The target is a DUF2378 family protein from Myxococcia.

Target sequence: MAIVDANRFPTVARYLEVHRGRLDRYPQCQGKGGLLRDVVEEQLLAEVMDVLPPEVAELLKNPPPVNVWTSEMLMEVVFQAVGDLHFRTAAEAEEWVYTHDLARFQGKLYRLLMVVMSPIAVLRTVGKRWEAFHRGTTLDVQAEKNRALGFLRFPEWLYLPESKINMCGSFRAALAAGGAKQTAVRLIEVTSTQHVYEAIWN

Starting minibinder: SDEDTENEVGEIISYLYDDDDELRAIMRKMIAYDPELALELLDVIVNSDDPSYSPELRKVAKEVAEEARKK

Predicted structure:
Amino acid sequence: MAIVDANRFPTVARYLEVHRGRLDRYPQCQGKGGLLRDVVEEQLLAEVMDVLPPEVAELLKNPPPVNVWTSEMLMEVVFQAVGDLHFRTAAEAEEWVYTHDLARFQGKLYRLLMVVMSPIAVLRTVGKRWEAFHRGTTLDVQAEKNRALGFLRFPEWLYLPESKINMCGSFRAALAAGGAKQTAVRLIEVTSTQHVYEAIWN
Amino acid sequence: SDEDTENEVGEIISYLYDDDDELRAIMRKMIAYDPELALELLDVIVNSDDPSYSPELRKVAKEVAEEARKK
């Protein structure tokens, strides 16, 4: 049964409590190793690997290649640990995600794609991009002229609302890269199997 | 730009646009914006071993790249 210091890692501790110490639930839920790139390259958890759950420590010590599918549950614990260790607030985590994703979307190749797309088309890309990097979970995007809803669906509590790192930063980055102005994204509904994100922009 | 980013962009194109005329239109706009980078991307799509790239996507990318190089 996995445990962590709840004072240092309160979100990870809550996640372990919810799943009764098991991190092998939902083996059908996977993400690509490339999702961990920034965490590994920036060594964000390098000094704490040995105090995280053994399965998570092993993942960080032997990170999967970028195109290899690995446990979504373990990846979520990695992002919760980053959130617990490095950010005081969800807003700080959102800005970290936003900055990193925006820099990726402003690279030459993504810029080339964004020139031919509208903000609405960019948001639909986020849903398709989810499917390129995740399996066992879904992200459906319903877009209007200046407003969109993202429906992230997952097995019971695979994602927690307490997690500071979530999709808000990524949606904002995609919209900004697509030319949208005055973007705001917020989590408006939380259930045990669904998060609903609302994006608005001009 | 690295090969992972090129594959990511190629995959996004393949998911969003499956109509040949739409694919031609966006690829021609990319050529107009930055011909060297667009041709590099189109060559990656044409020559990739990635099974997610359909034969139709590869065919259109090849035709647009050949069209652009004749000018």

Every structure and outcome here is a computed prediction, and none has been measured.

## Round 1: I26V and A38I

Q: Is the binder likely to gain or lose affinity with I26V in helix 2 and A38I in helix 3?

A: It is predicted to lose affinity, so the starting design remains the incumbent. I26 rests on target V116 and A38 on target L112. Valine may leave a gap and isoleucine may crowd its neighbour, but the variant has no reliable pose to check.

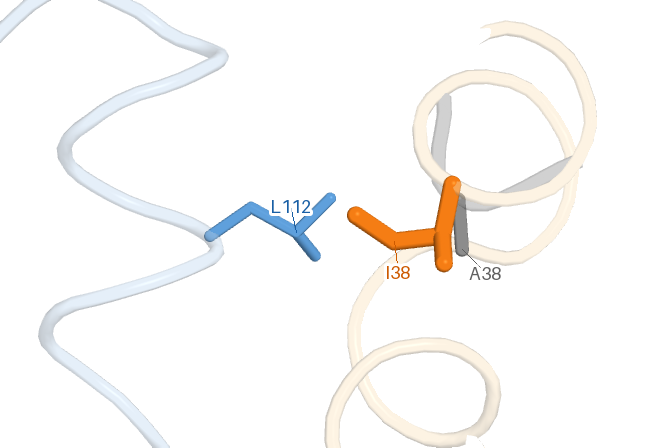
A38I near target L112, overlaid on the earlier pose, with the old side chain gray, the new one orange and target residues blue. Each close-up shows one of several predicted models, with close polar atoms joined by dashes; the text counts only contacts that most of the models share.

## Round 2: Y15D and L16D

Q: True or false: Y15D with L16D, both in helix 1, would outperform the incumbent.

A: False; it is predicted to underperform badly. Y15 lies against target K128 and A132, and L16 against target M117 and T125. No dependable pose emerges, but short, charged aspartates probably cover that surface poorly and may weaken the helix.

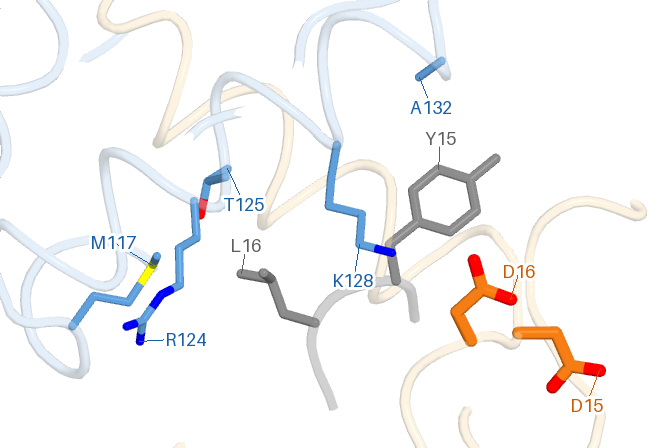
Y15D and L16D overlaid on the earlier pose, near target M117, R124, T125, K128 and A132.

## Round 3: E8I and K29R

Q: Could you tell me whether E8I in helix 1 and K29R in helix 2 are likely to hurt the interaction?

A: Yes, the prediction is that they hurt it. E8 hydrogen-bonds to target Y110 and forms a salt bridge with target R129, neither of which isoleucine can do. K29, beside target V116, keeps its charge as arginine. Position 8 is the likelier culprit, though the pose is uncertain.

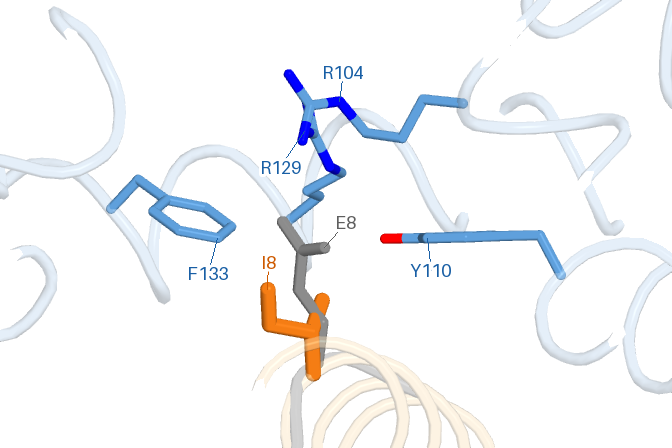
E8I overlaid on the earlier pose, among target R104, Y110, R129 and F133.

## Round 4: N7Y and E11L

Q: Do N7Y and E11L, in helix 1, enhance affinity over the incumbent?

A: Yes, predicted affinity is enhanced, and this becomes the incumbent. N7 has no lasting contact, whereas Y7 hydrogen-bonds to target K32 and lies against target V66 and N67. E11 only grazes the target, whereas L11 settles against its K32, A132 and F133. Both plausibly bury more surface. Meanwhile, binder E8 switches its salt bridge from target R129 to R37.

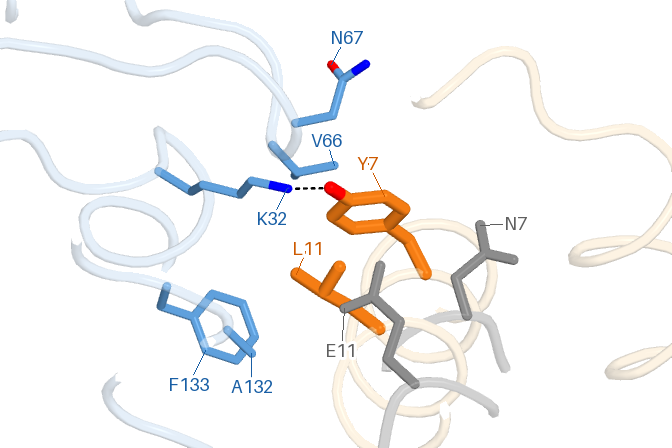
N7Y and E11L beside target K32, V66, N67, A132 and F133.

## Round 5: E6Q and Y15K

Q: Would you keep or drop E6Q with Y15K, both in helix 1?

A: Keep them; modelled binding improves, giving a new incumbent. Q6 touches target L109 as E6 does, but without a charge. K15 retains the tyrosine's contacts with target E131 and A132 and adds target K128. A positive charge near E131 may help, although no salt bridge appears and neither edit is tested alone.

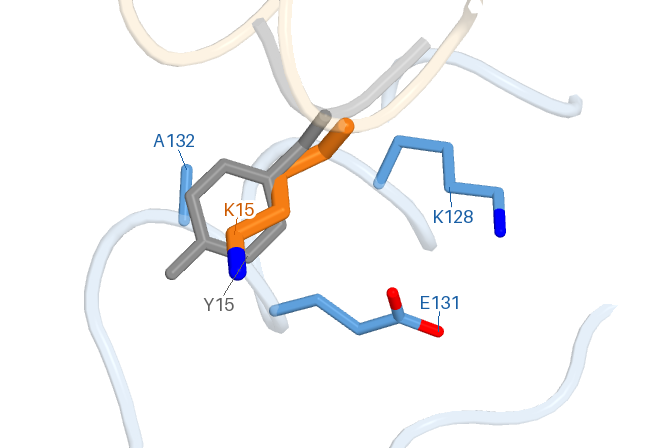
Y15K alongside target K128, E131 and A132.

## Round 6: L41M

Q: Is L41M, in helix 3, likely to gain or lose affinity?

A: The prediction is a loss, and the incumbent stays. Leucine and methionine both merely brush target L112, so the contacts do not explain it.

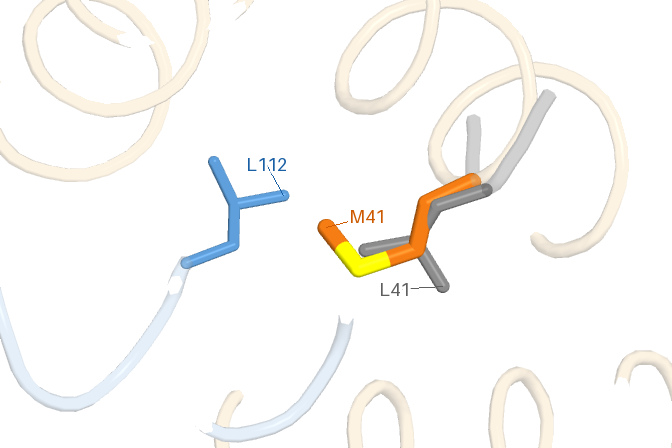
L41M near target L112.

## Round 7: S1Y and D4E

Q: True or false: S1Y at the binder's N-terminus, with D4E in helix 1, would beat the incumbent.

A: False; it is predicted to fall short. S1 only skims target R37, while Y1 hydrogen-bonds to target K108 and touches target L109. E4 keeps the aspartate's contact with target V66 and forms a salt bridge with R37, but also approaches target E41. That repulsion may offset the gains: added contacts do not guarantee a better design.

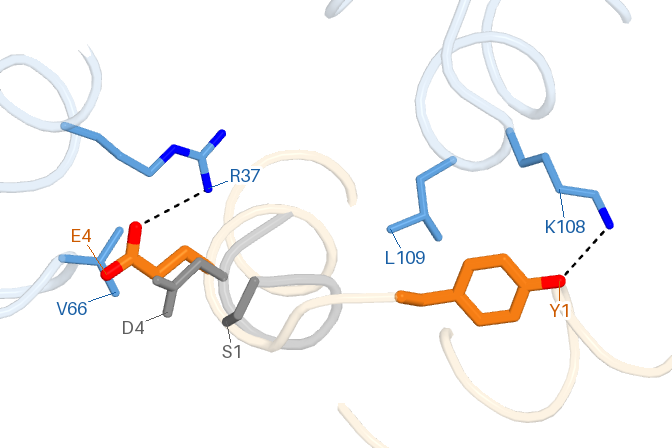
S1Y and D4E with target R37, V66, K108 and L109.

## Round 8: S1L and Y17L

Q: Could you say whether the loop edits S1L and Y17L are likely to hurt the interaction?

A: Yes, modelled binding suffers, and both are discarded. S1 and Y17 have only glancing contacts, with target R37 and M117 respectively, and neither leucine finds a steady partner. They may simply leave greasy surface exposed to water.

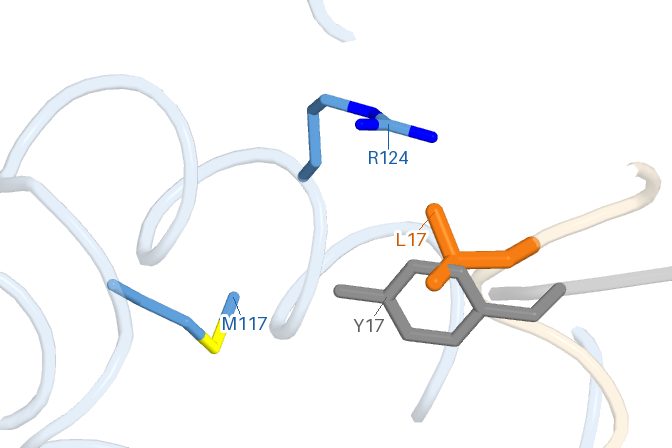
Y17L near target M117 and R124.

## Round 9: T5E and L41F

Q: Do T5E in helix 1 and L41F in helix 3 enhance affinity?

A: Yes, computed affinity rises, and this is the new incumbent. T5 leans on target L109 and Y110. E5 keeps those contacts, adds target G107 and hydrogen-bonds to the backbone of target K108, L109 and Y110. These begin a helix, where free backbone NH groups typically welcome a carboxylate. F41 reaches target L109, where L41 only brushes L112, and binder E8 now pairs with target R104 and R129. Either edit could contribute.

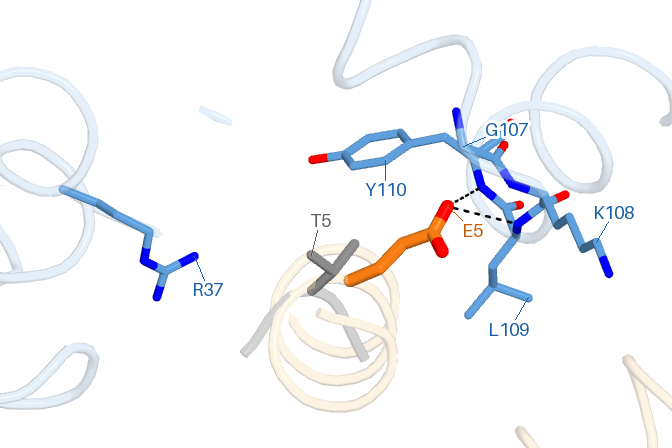
T5E with target R37, G107, K108, L109 and Y110.

## Round 10: M30Q

Q: Would you keep or drop M30Q, in helix 2?

A: Drop it; predicted binding suffers greatly. M30 sits against target L112 and V116. Q30 still touches L112 and even hydrogen-bonds to its backbone, but loses V116. That bond apparently cannot repay the cost of putting a polar amide on a hydrophobic patch.

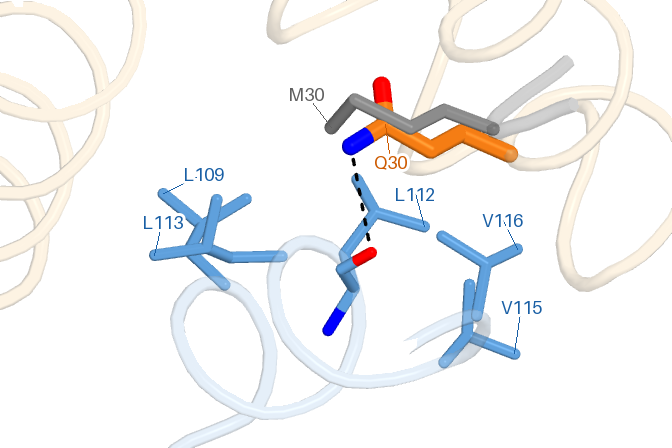
M30Q facing target L109, L112, L113, V115 and V116.

## Round 11: E8R and L16K

Q: Are E8R and L16K, in helix 1, likely to gain or lose affinity?

A: A large loss is predicted, and the incumbent stands. E8 has salt bridges with target R104 and R129, while L16 lies along target R124 and K128. Both edits put positive charge beside positive charge, so repulsion is a reasonable guess, though no trustworthy pose confirms it.

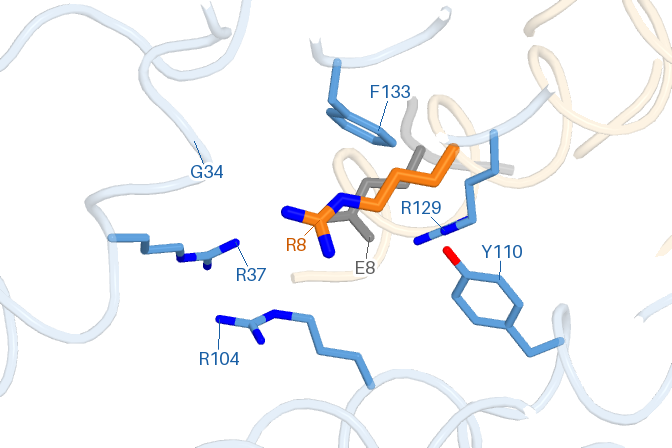
E8R overlaid on the earlier pose, among target G34, R37, R104, Y110, R129 and F133.

## Round 12: E5D and L11T

Q: True or false: E5D with L11T, both in helix 1, would outperform the incumbent.

A: False; it is expected to underperform. D5 keeps the charge but loses the backbone hydrogen bonds, touching only target Y110, probably because it is too short. T11 retains target A132 but gives up the leucine's contact with target F133. Either loss could matter.

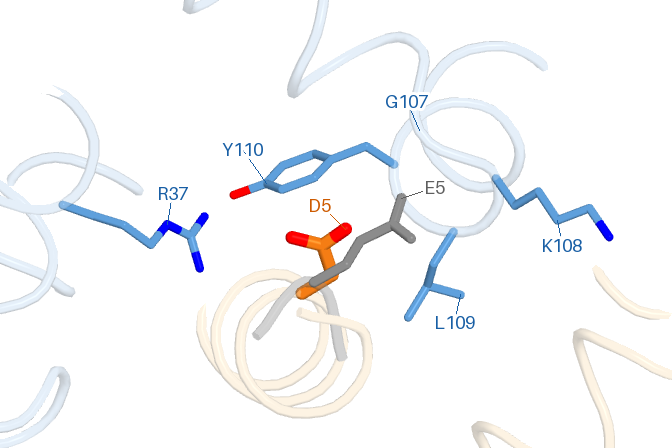
E5D with target R37, G107, K108, L109 and Y110.

## Round 13: I13R

Q: Could you tell me whether I13R, in helix 1, is likely to hurt the interaction?

A: Yes, it is predicted to hurt severely, and it is set aside. I13 rests on target L113. The variant cannot be placed with confidence, but burying a long, charged side chain against leucine is probably costly.

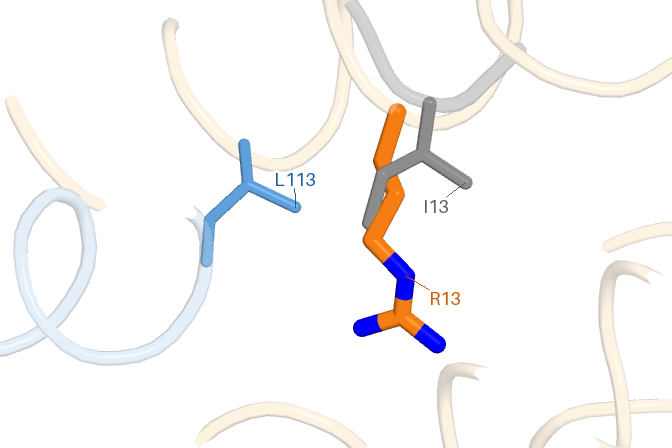
I13R overlaid on the earlier pose, beside target L113.

## Round 14: E5K and I12T

Q: Do E5K and I12T, in helix 1, enhance affinity over the incumbent?

A: No, predicted affinity is greatly diminished. Lysine cannot accept the backbone hydrogen bonds that E5 does, and it only skims target R37 and L109. I12 nestles against target Y110, T125 and R129, which the smaller, polar threonine hardly reaches. Both changes plausibly loosen helix 1's hold.

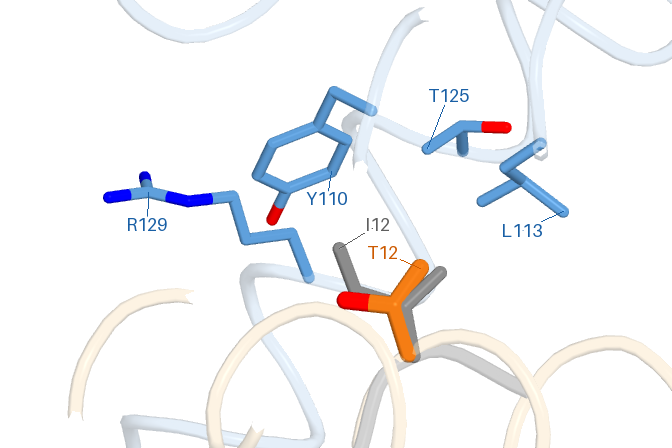
I12T among target Y110, L113, T125 and R129.

## Round 15: S52D

Q: Would you keep or drop S52D, in the loop after helix 3?

A: Keep it; predicted binding improves, making it the incumbent. S52 hydrogen-bonds to target K32. D52 turns that into a salt bridge, and also touches and hydrogen-bonds to target W69. These gains seem to outweigh contacts lost elsewhere, including the salt bridge from binder E8 to target R129.

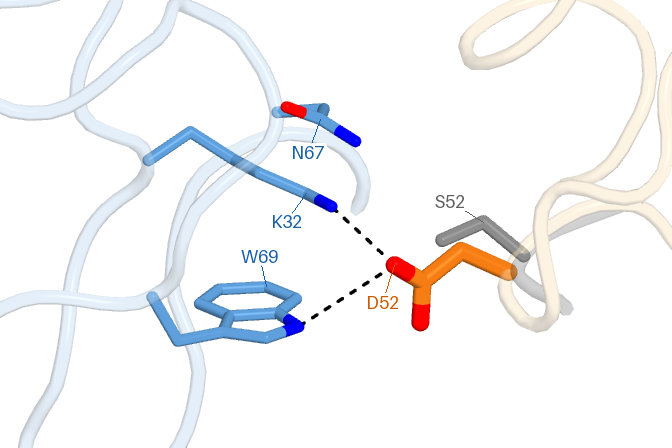
S52D beside target K32, N67 and W69.

## What the predictions favor

The best design carries T5E, E6Q, N7Y, E11L, Y15K, L41F and S52D. It has a confidently modelled interface and is predicted to bind far better than the start.

Final minibinder: SDEDEQYEVGLIISKLYDDDDELRAIMRKMIAYDPELALEFLDVIVNSDDPDYSPELRKVAKEVAEEARKK

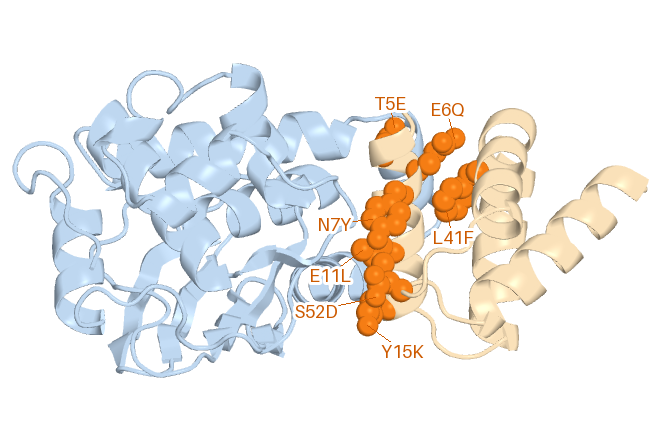
The final complex, with the target pale blue, the binder pale orange and side chains that differ from the start as orange spheres.

The predictions favor hydrophobic cover for target L109, L112, L113 and V116, supplied by binder V9, I13, I26, M30, L37 and F41. Binder L11 and I12 extend it over target Y110, A132 and F133, and L16 reaches target M117. The clearest warnings are arginine at binder position 13 and glutamine at 30, each tested alone.

Around that patch, the models favor well-placed acids on the binder: glutamate at 5 for the backbone of target K108 to Y110, glutamate at 8 for target Y110 and nearby arginines, and aspartate at 52 for target K32 and W69. Only the last is isolated by a single edit. Tyrosine at 7 and lysine at 15 also appear to suit their surroundings.

The paired edits suggest avoiding positive charge at binder positions 5, 8 and 16, shorter side chains at 5, 11 and 12, and hydrophobic loop residues with nothing to rest against.